Designing a minibinder against prefoldin subunit 4

Our target is prefoldin subunit 4 from core chlorophytes, or possibly one domain of it. The site combines an acidic helical face with largely hydrophobic strands and their adjoining loops.

Here is the target: MATSVDVKLEDQQKINHFSRLNTRVHELEAQLAAKRSDAEDLEEAGNEVMLLDDETAPYVVGECLVHLPREQVEERLHTALDDTQAAIKGLEGDIRSVKAQMAELKTVLYAKFGNSINLEE

And here is our starting binder, 70 residues long: SSSREEKRAEIRRMIAELREYARRLEGNPEAPNLVRLIREVIRRFENSDGGSYRWLFVTLKPEIEEFMAQ

This is the structural model for those sequences.
């Protein structure tokens, strides 16, 4: 099918765009995996702080360890977890958006070139 | 128990990540205080019964990454 169709500059630009989007998806998926790991660590950290005997705990502020009341450390960890969960949702949305653009390009390119083209994902 | 062994494995991962950061920043004239902090956190992990300082890792990692992104 596709061998009878000339490749135009516009077609090459779409193929290049698909390739850039695919790279971007892999980058976003790596970031998402890292953020999910951070969220798990934050949940476990909050549980561990609740079980401390001491009324204060060390906490990183800037480049220093500062001893804070245990309840304040718990509050800071809950806020950090909420921020991390929001980042996860943002990354999931970005991935869906990029994959939707890739699907549109894939449909157009395969309609024109058929099996003579292979878009790697 | 398997839960305790899982926590030890997680702490070993955290220490390995911090050691890698410290190695990458070692000798950087702009990072001596940060490297010192990283090594102090590692020392606390190594001297603990595991798990006790996990929040230090999760709070320190973004600071390291922000520094390295400059």
């Amino acid at each position: 099918m596709a061998t009878s169709v000339d490749v135009k500059l516009e077609d090459q630009q779409k193929i290049n765009h698909f390739s850039r989007l695919n790279t971007r998806v892999h980058e976003l998926e790596a970031q998402l995996a890292a953020k999910r790991s951070d969220a798990e660590d934050l949940e476990e950290a909050g549980n561990e702080v609740m079980l401390l005997d001491d009324e204060t705990a060390p906490y990183v502020v800037g480049e220093c360890l500062v001893h804070l009341p245990r309840e304040q450390v718990e509050e800071r960890l809950h806020t950090a977890l909420d921020d991390t969960q929001a980042a996860i949702k943002g990354l999931e949305g970005d991935i869906r958006s990029v994959k939707a653009q890739m699907a549109e390009l894939k449909t157009v390119l395969y309609a024109k070139f058929g099996n003579s083209i292979n878009l790697e994902e | 128990s398997s839960s305790r062994e899982e926590k030890r494995a997680e702490i070993r991962r955290m220490i390995a990540e911090l050691r890698e950061y410290a190695r990458r920043l070692e000798g950087n004239p702009e990072a001596p205080n940060l490297v010192r902090l990283i090594r102090e956190v590692i020392r606390r992990f190594e001297n603990s019964d595991g798990g006790s300082y996990r929040w230090l890792f999760v709070t320190l990692k973004p600071e390291i990454e922000e520094f390295m992104a400059q």

At the outset, the binder's second helix lies against target Glu63 and Leu65, while its third spans the acidic helix and the strand around target Tyr59. Each trial mutates the best binder so far, which we call the reference. All structures and changes in binding are computed, and none has been checked by measurement.

Trial 1. The short version for lysine in place of Gly51 and aspartate in place of Phe57: likely far worse binding. Binder Gly51, in a loop, only grazes target Glu48, and Phe57, in helix 3, has no stable partner. The variant cannot be placed reliably, so contacts offer no explanation. The starting design remains the reference.

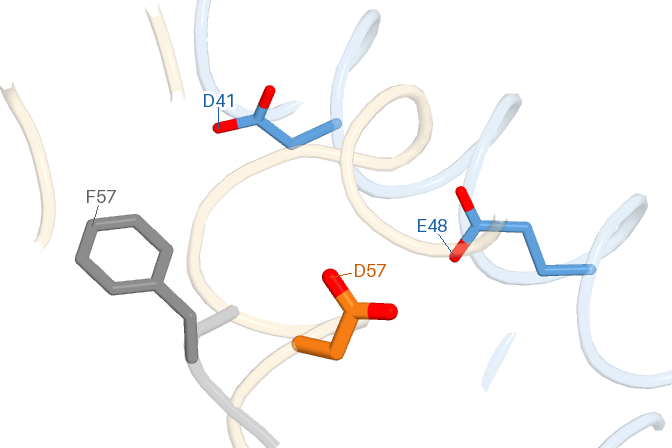
Aspartate in place of Phe57, overlaid on the earlier design's pose, with the old side chain gray, the new one orange, and target Asp41 and Glu48 blue. Each close-up shows one of several predicted models, with close polar atoms joined by dashes; the text counts only contacts that most of the models share.

Trial 2. With glycine in place of Asn33 and methionine in place of Pro62, the complex shows improved predicted binding. Position 33, in helix 2, mostly lets go of target Glu63, while methionine reaches target Asp38 and Leu42, which proline did not. Removing proline may also steady helix 3. We cannot divide the credit, and both mutations go forward.

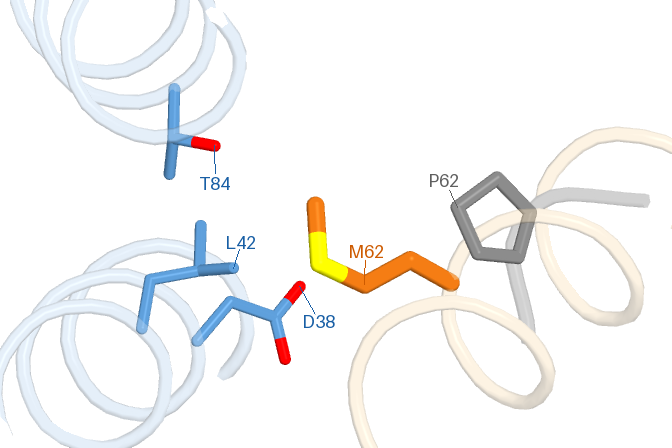
Methionine in place of Pro62, with target Asp38, Leu42 and Thr84.

Trial 3. With phenylalanine in place of Leu37 and alanine in place of Arg54, modelled binding is worse. The ring adds target Leu65 to leucine's contacts, but alanine, in helix 3, gives up salt bridges to target Asp41 and Glu44. Losing a positive charge against this acidic face is a plausible cost. We keep the reference.

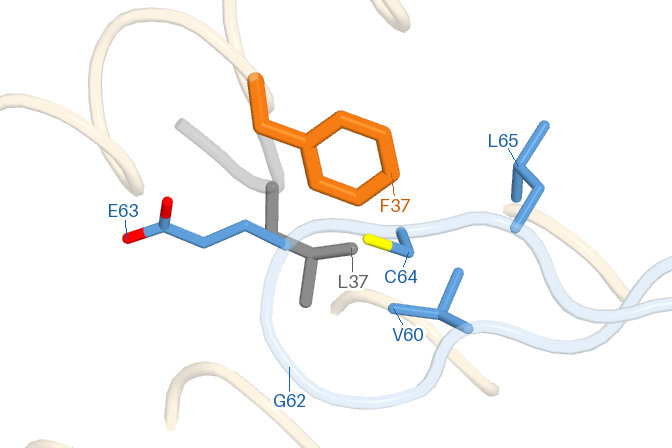
Phenylalanine in place of Leu37, with target Val60 and Gly62 through Leu65.

Trial 4. We compute glutamate in place of Arg24 and tyrosine in place of Arg44 against the reference, and the outcome is about flat for binding. Position 24, in helix 1, has no lasting target contact either way. Tyrosine stays against target Leu65, trading a hydrogen bond to target His67 for contact with target Pro58. Neither mutation is kept.

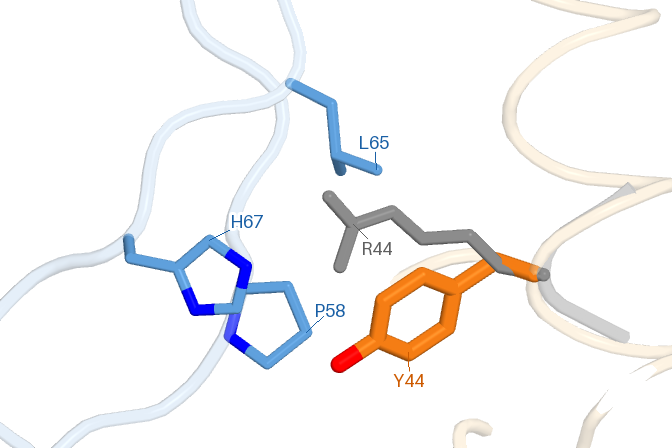
Tyrosine in place of Arg44, with target Pro58, Leu65 and His67.

Trial 5. The short version for leucine in place of Gly33 and glycine in place of Leu37: likely much worse binding. The new leucine rests on target Glu63, but position 37 loses target Val60 and Cys64. Glycine there probably leaves a gap and may loosen helix 2. The reference stands.

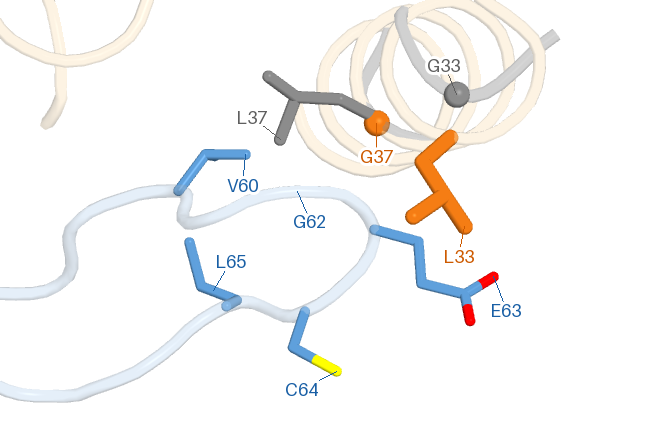
Glycine in place of Leu37 and leucine in place of Gly33, with target Val60 and Gly62 through Leu65.

Trial 6. After we put leucine in place of Gly33, alanine in place of Val41 and histidine in place of Met62, the complex shows severely impaired predicted binding. Leucine again meets target Glu63, but alanine loses target Leu65, and histidine loses target Asp38 and Leu42. Thinner packing from two helices may be responsible, and nothing goes forward.

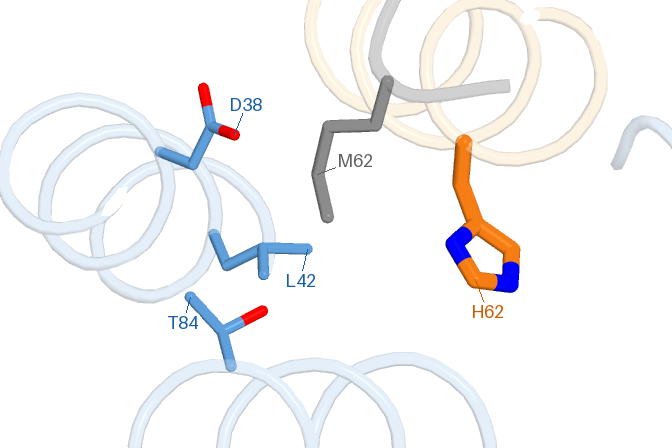
Histidine in place of Met62, with target Asp38, Leu42 and Thr84.

Trial 7. With leucine in place of Val41 and isoleucine in place of Arg44, expected binding is essentially unaffected. Both helix 2 positions largely withdraw from target Leu65, and the hydrogen bond to target His67 goes. Perhaps these contacts matter little, or a new hydrogen bond from binder Ser52 to target Glu48 compensates. The reference stays.

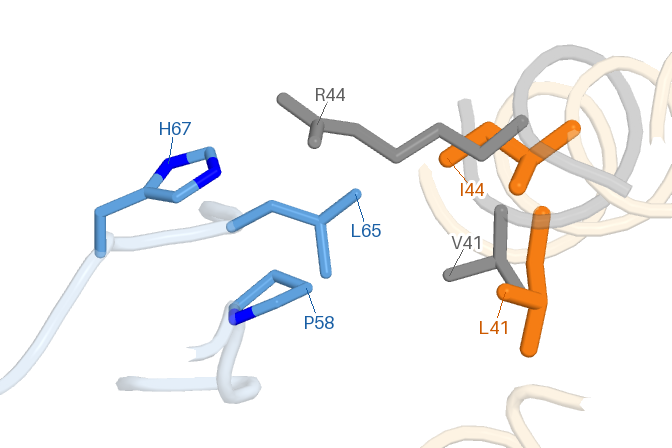
Isoleucine in place of Arg44 and leucine in place of Val41, with target Pro58, Leu65 and His67.

Trial 8. We compute proline in place of Leu34 and phenylalanine in place of Leu56, and the outcome is strongly negative for binding. In the reference, binder Leu34 brushes target Glu63, and binder Leu56 nestles against target Pro58, Tyr59 and Leu65. The variant has no trustworthy placement, so we can only suspect that proline disrupts helix 2 or the ring crowds the strands. Both are dropped.

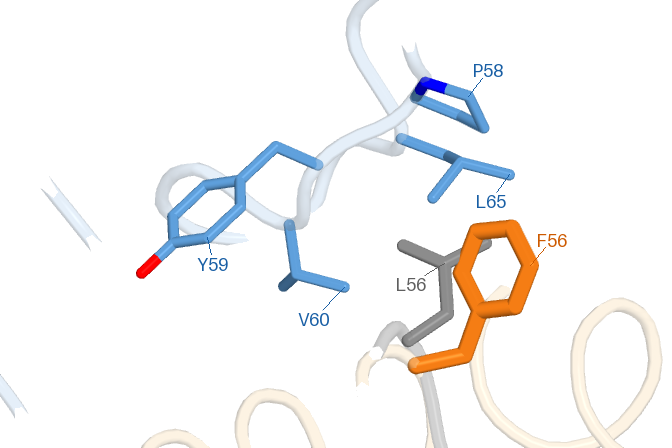
Phenylalanine in place of Leu56, with target Pro58, Tyr59, Val60 and Leu65.

Trial 9. The short version for threonine in place of Leu37, valine in place of Leu56 and leucine in place of binder Glu63: likely little change in binding. Threonine loses target Cys64 but hydrogen-bonds to the backbone of target Glu63. Valine keeps target Pro58 and Leu65 while losing Tyr59, and binder position 63 stays peripheral. Gains and losses may cancel, and the reference holds.

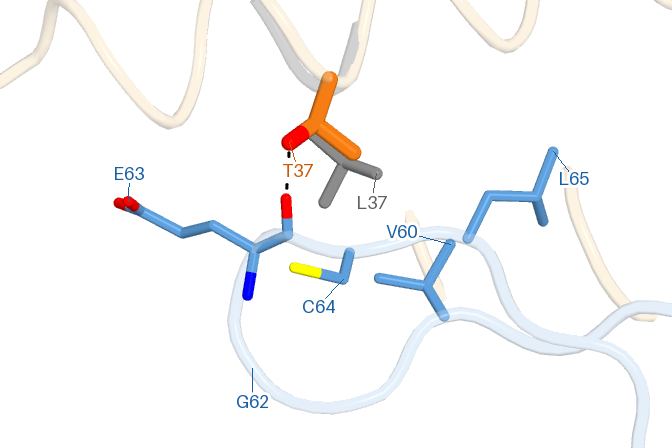
Threonine in place of Leu37, with target Val60 and Gly62 through Leu65.

Trial 10. With valine in place of Leu37 and arginine in place of Gly51, the complex shows improved modelled binding. Valine preserves contact with target Val60, Glu63 and Cys64, while arginine gives a previously idle loop position a salt bridge to target Asp54. Either could supply the gain, though positive charge is no guarantee, given the lysine variant in trial 1. This becomes the reference.

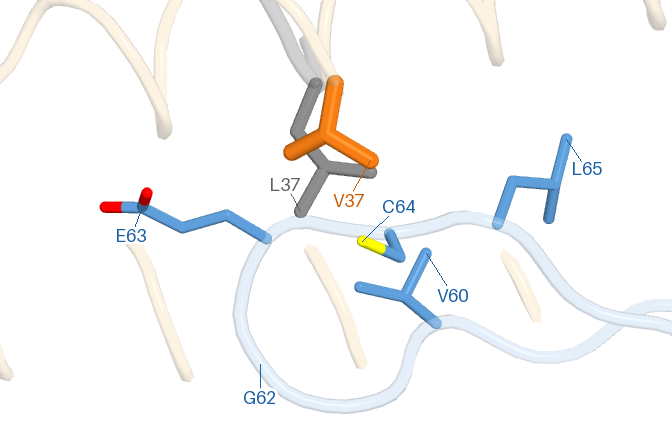
Valine in place of Leu37, with target Val60 and Gly62 through Leu65.

Trial 11. With asparagine in place of Gly33, leucine in place of Val37 and isoleucine in place of Arg51, predicted binding is worse. Asparagine hydrogen-bonds to target Glu63, but leucine misses target Cys64, and isoleucine cannot form the salt bridge to target Asp54. The new bond apparently does not cover the losses, and we keep the reference.

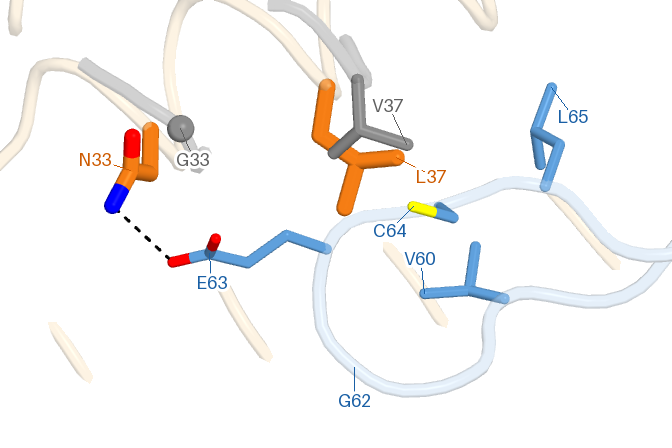
Leucine in place of Val37 and asparagine in place of Gly33, with target Val60 and Gly62 through Leu65.

Trial 12. We compute leucine in place of Tyr53, serine in place of Thr59 and valine in place of Leu60, and the outcome is positive for binding. Loop position 53 leaves target Pro58. Serine keeps target Tyr59 and hydrogen-bonds to the backbone of target Val60, a residue the new valine also touches where leucine did not. Smaller side chains may seat helix 3 closer to the strand. All three go forward, although binder Arg51 loses its salt bridge.

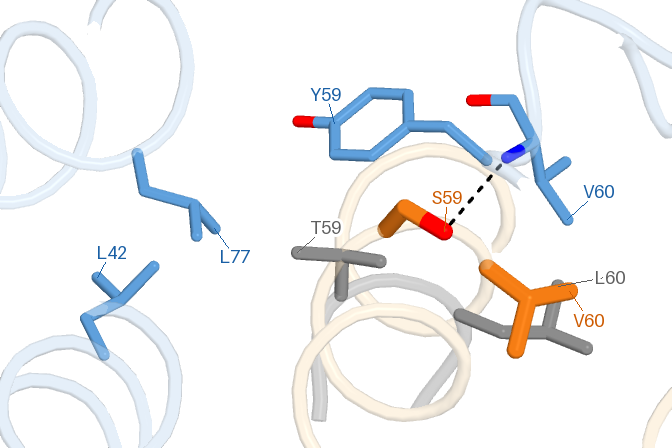
Serine in place of Thr59 and valine in place of Leu60, with target Leu42, Tyr59, Val60 and Leu77.

Trial 13. The short version for tyrosine in place of Gly33 and leucine in place of Arg44: likely worse binding. Tyrosine leans on target Glu63, which glycine only skims, and leucine keeps arginine's contact with target Leu65. Contacts do not explain the decline, though earlier tolerance at binder position 44 points toward the tyrosine. Neither is kept.

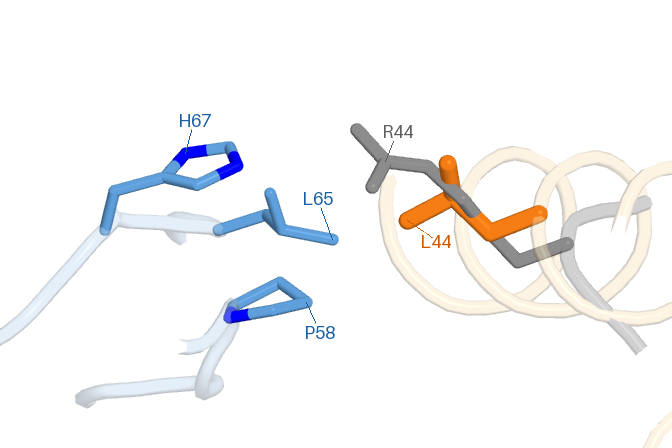
Leucine in place of Arg44, with target Pro58, Leu65 and His67.

Trial 14. After we put serine in place of Gly33, phenylalanine in place of Leu56 and arginine in place of Glu65, the complex shows greatly impaired predicted binding. Serine meets target Glu63, phenylalanine adds target Val60, and arginine turns a like-charge encounter with target Asp38 into a salt bridge. Yet binder Arg13 loses target Asp41, and binder Val37 loses target Cys64. The ring may shift the fit, and the reference stands.

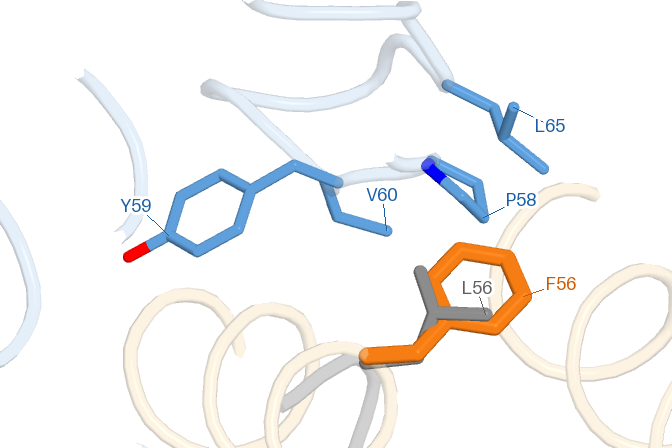
Phenylalanine in place of Leu56, with target Pro58, Tyr59, Val60 and Leu65.

Trial 15. With asparagine in place of Gly33 and tyrosine in place of Ser52, expected binding is worse. Asparagine increases contact with target Glu63, while tyrosine exchanges serine's hydrogen bond to target Glu48 for simple packing. A short hydroxyl side chain may suit that carboxylate better. Both are dropped.

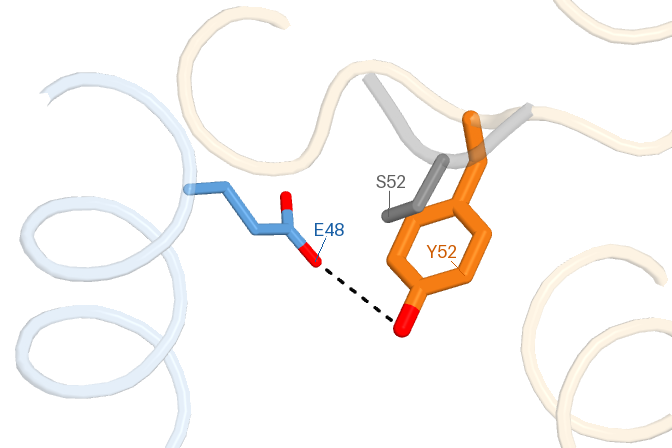
Tyrosine in place of Ser52, with target Glu48.

Trial 16. We compute glycine in place of Leu53 and tyrosine in place of Arg54, and the outcome is negative for binding. Position 53 only grazes target Glu48 either way. Tyrosine preserves arginine's packing and hydrogen-bonds to target Asp41, but the salt bridges to target Asp41 and Glu48 vanish. As with alanine, lost charge is a likely cause, and the reference stays.

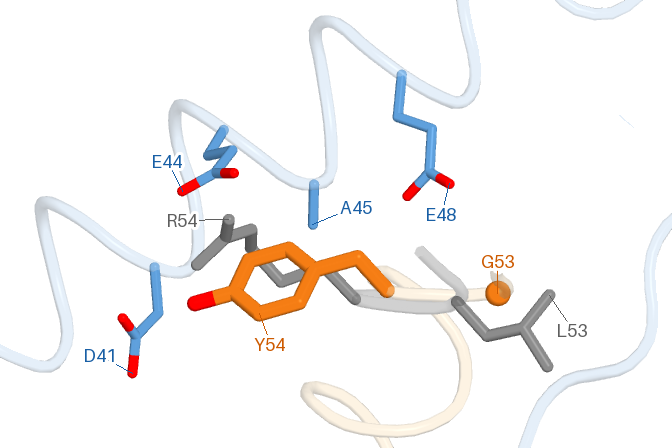
Tyrosine in place of Arg54 and glycine in place of Leu53, with target Asp41, Glu44, Ala45 and Glu48.

Our best design therefore comes from trial 12 and also carries the mutations of trials 2 and 10. It is predicted to bind far better than the start, with a confidently modelled interface.

Here is its sequence: SSSREEKRAEIRRMIAELREYARRLEGNPEAPGLVRVIREVIRRFENSDGRSLRWLFVSVKMEIEEFMAQ

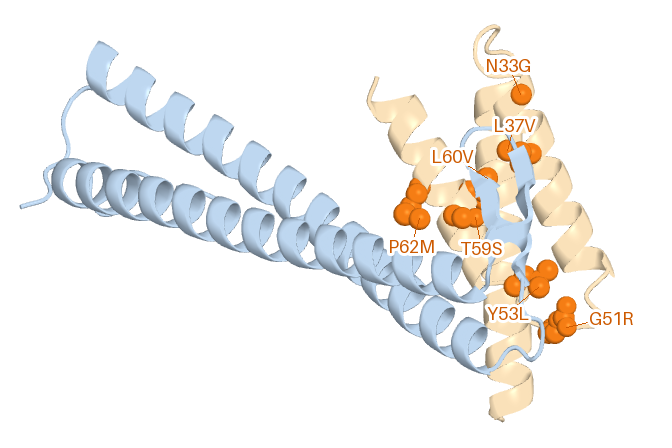
The whole final complex, with the target pale blue, the binder pale orange, and side chains that differ from the start as orange spheres.

So what does this target want? Remembering that no mutation is tested alone, we find that the predictions favor an interface carried by helix 3. Facing the acidic helix, they favor positive charge at binder position 54, supported by binder Arg13 and Lys61, and a small hydrogen-bond donor at 52. Binder Trp55 and Val58 supply packing, though neither is varied. Further along the binder, they favor leucine or perhaps valine at 56, serine at 59 to bond with the target's strand backbone, valine at 60 and methionine at 62.

On helix 2, the predictions favor glycine at 33 and a compact side chain such as valine at 37, while 44 looks more forgiving. They argue against phenylalanine at 37 or 56, glycine at 37, anything larger than glycine at 33, and removing the charge at 54.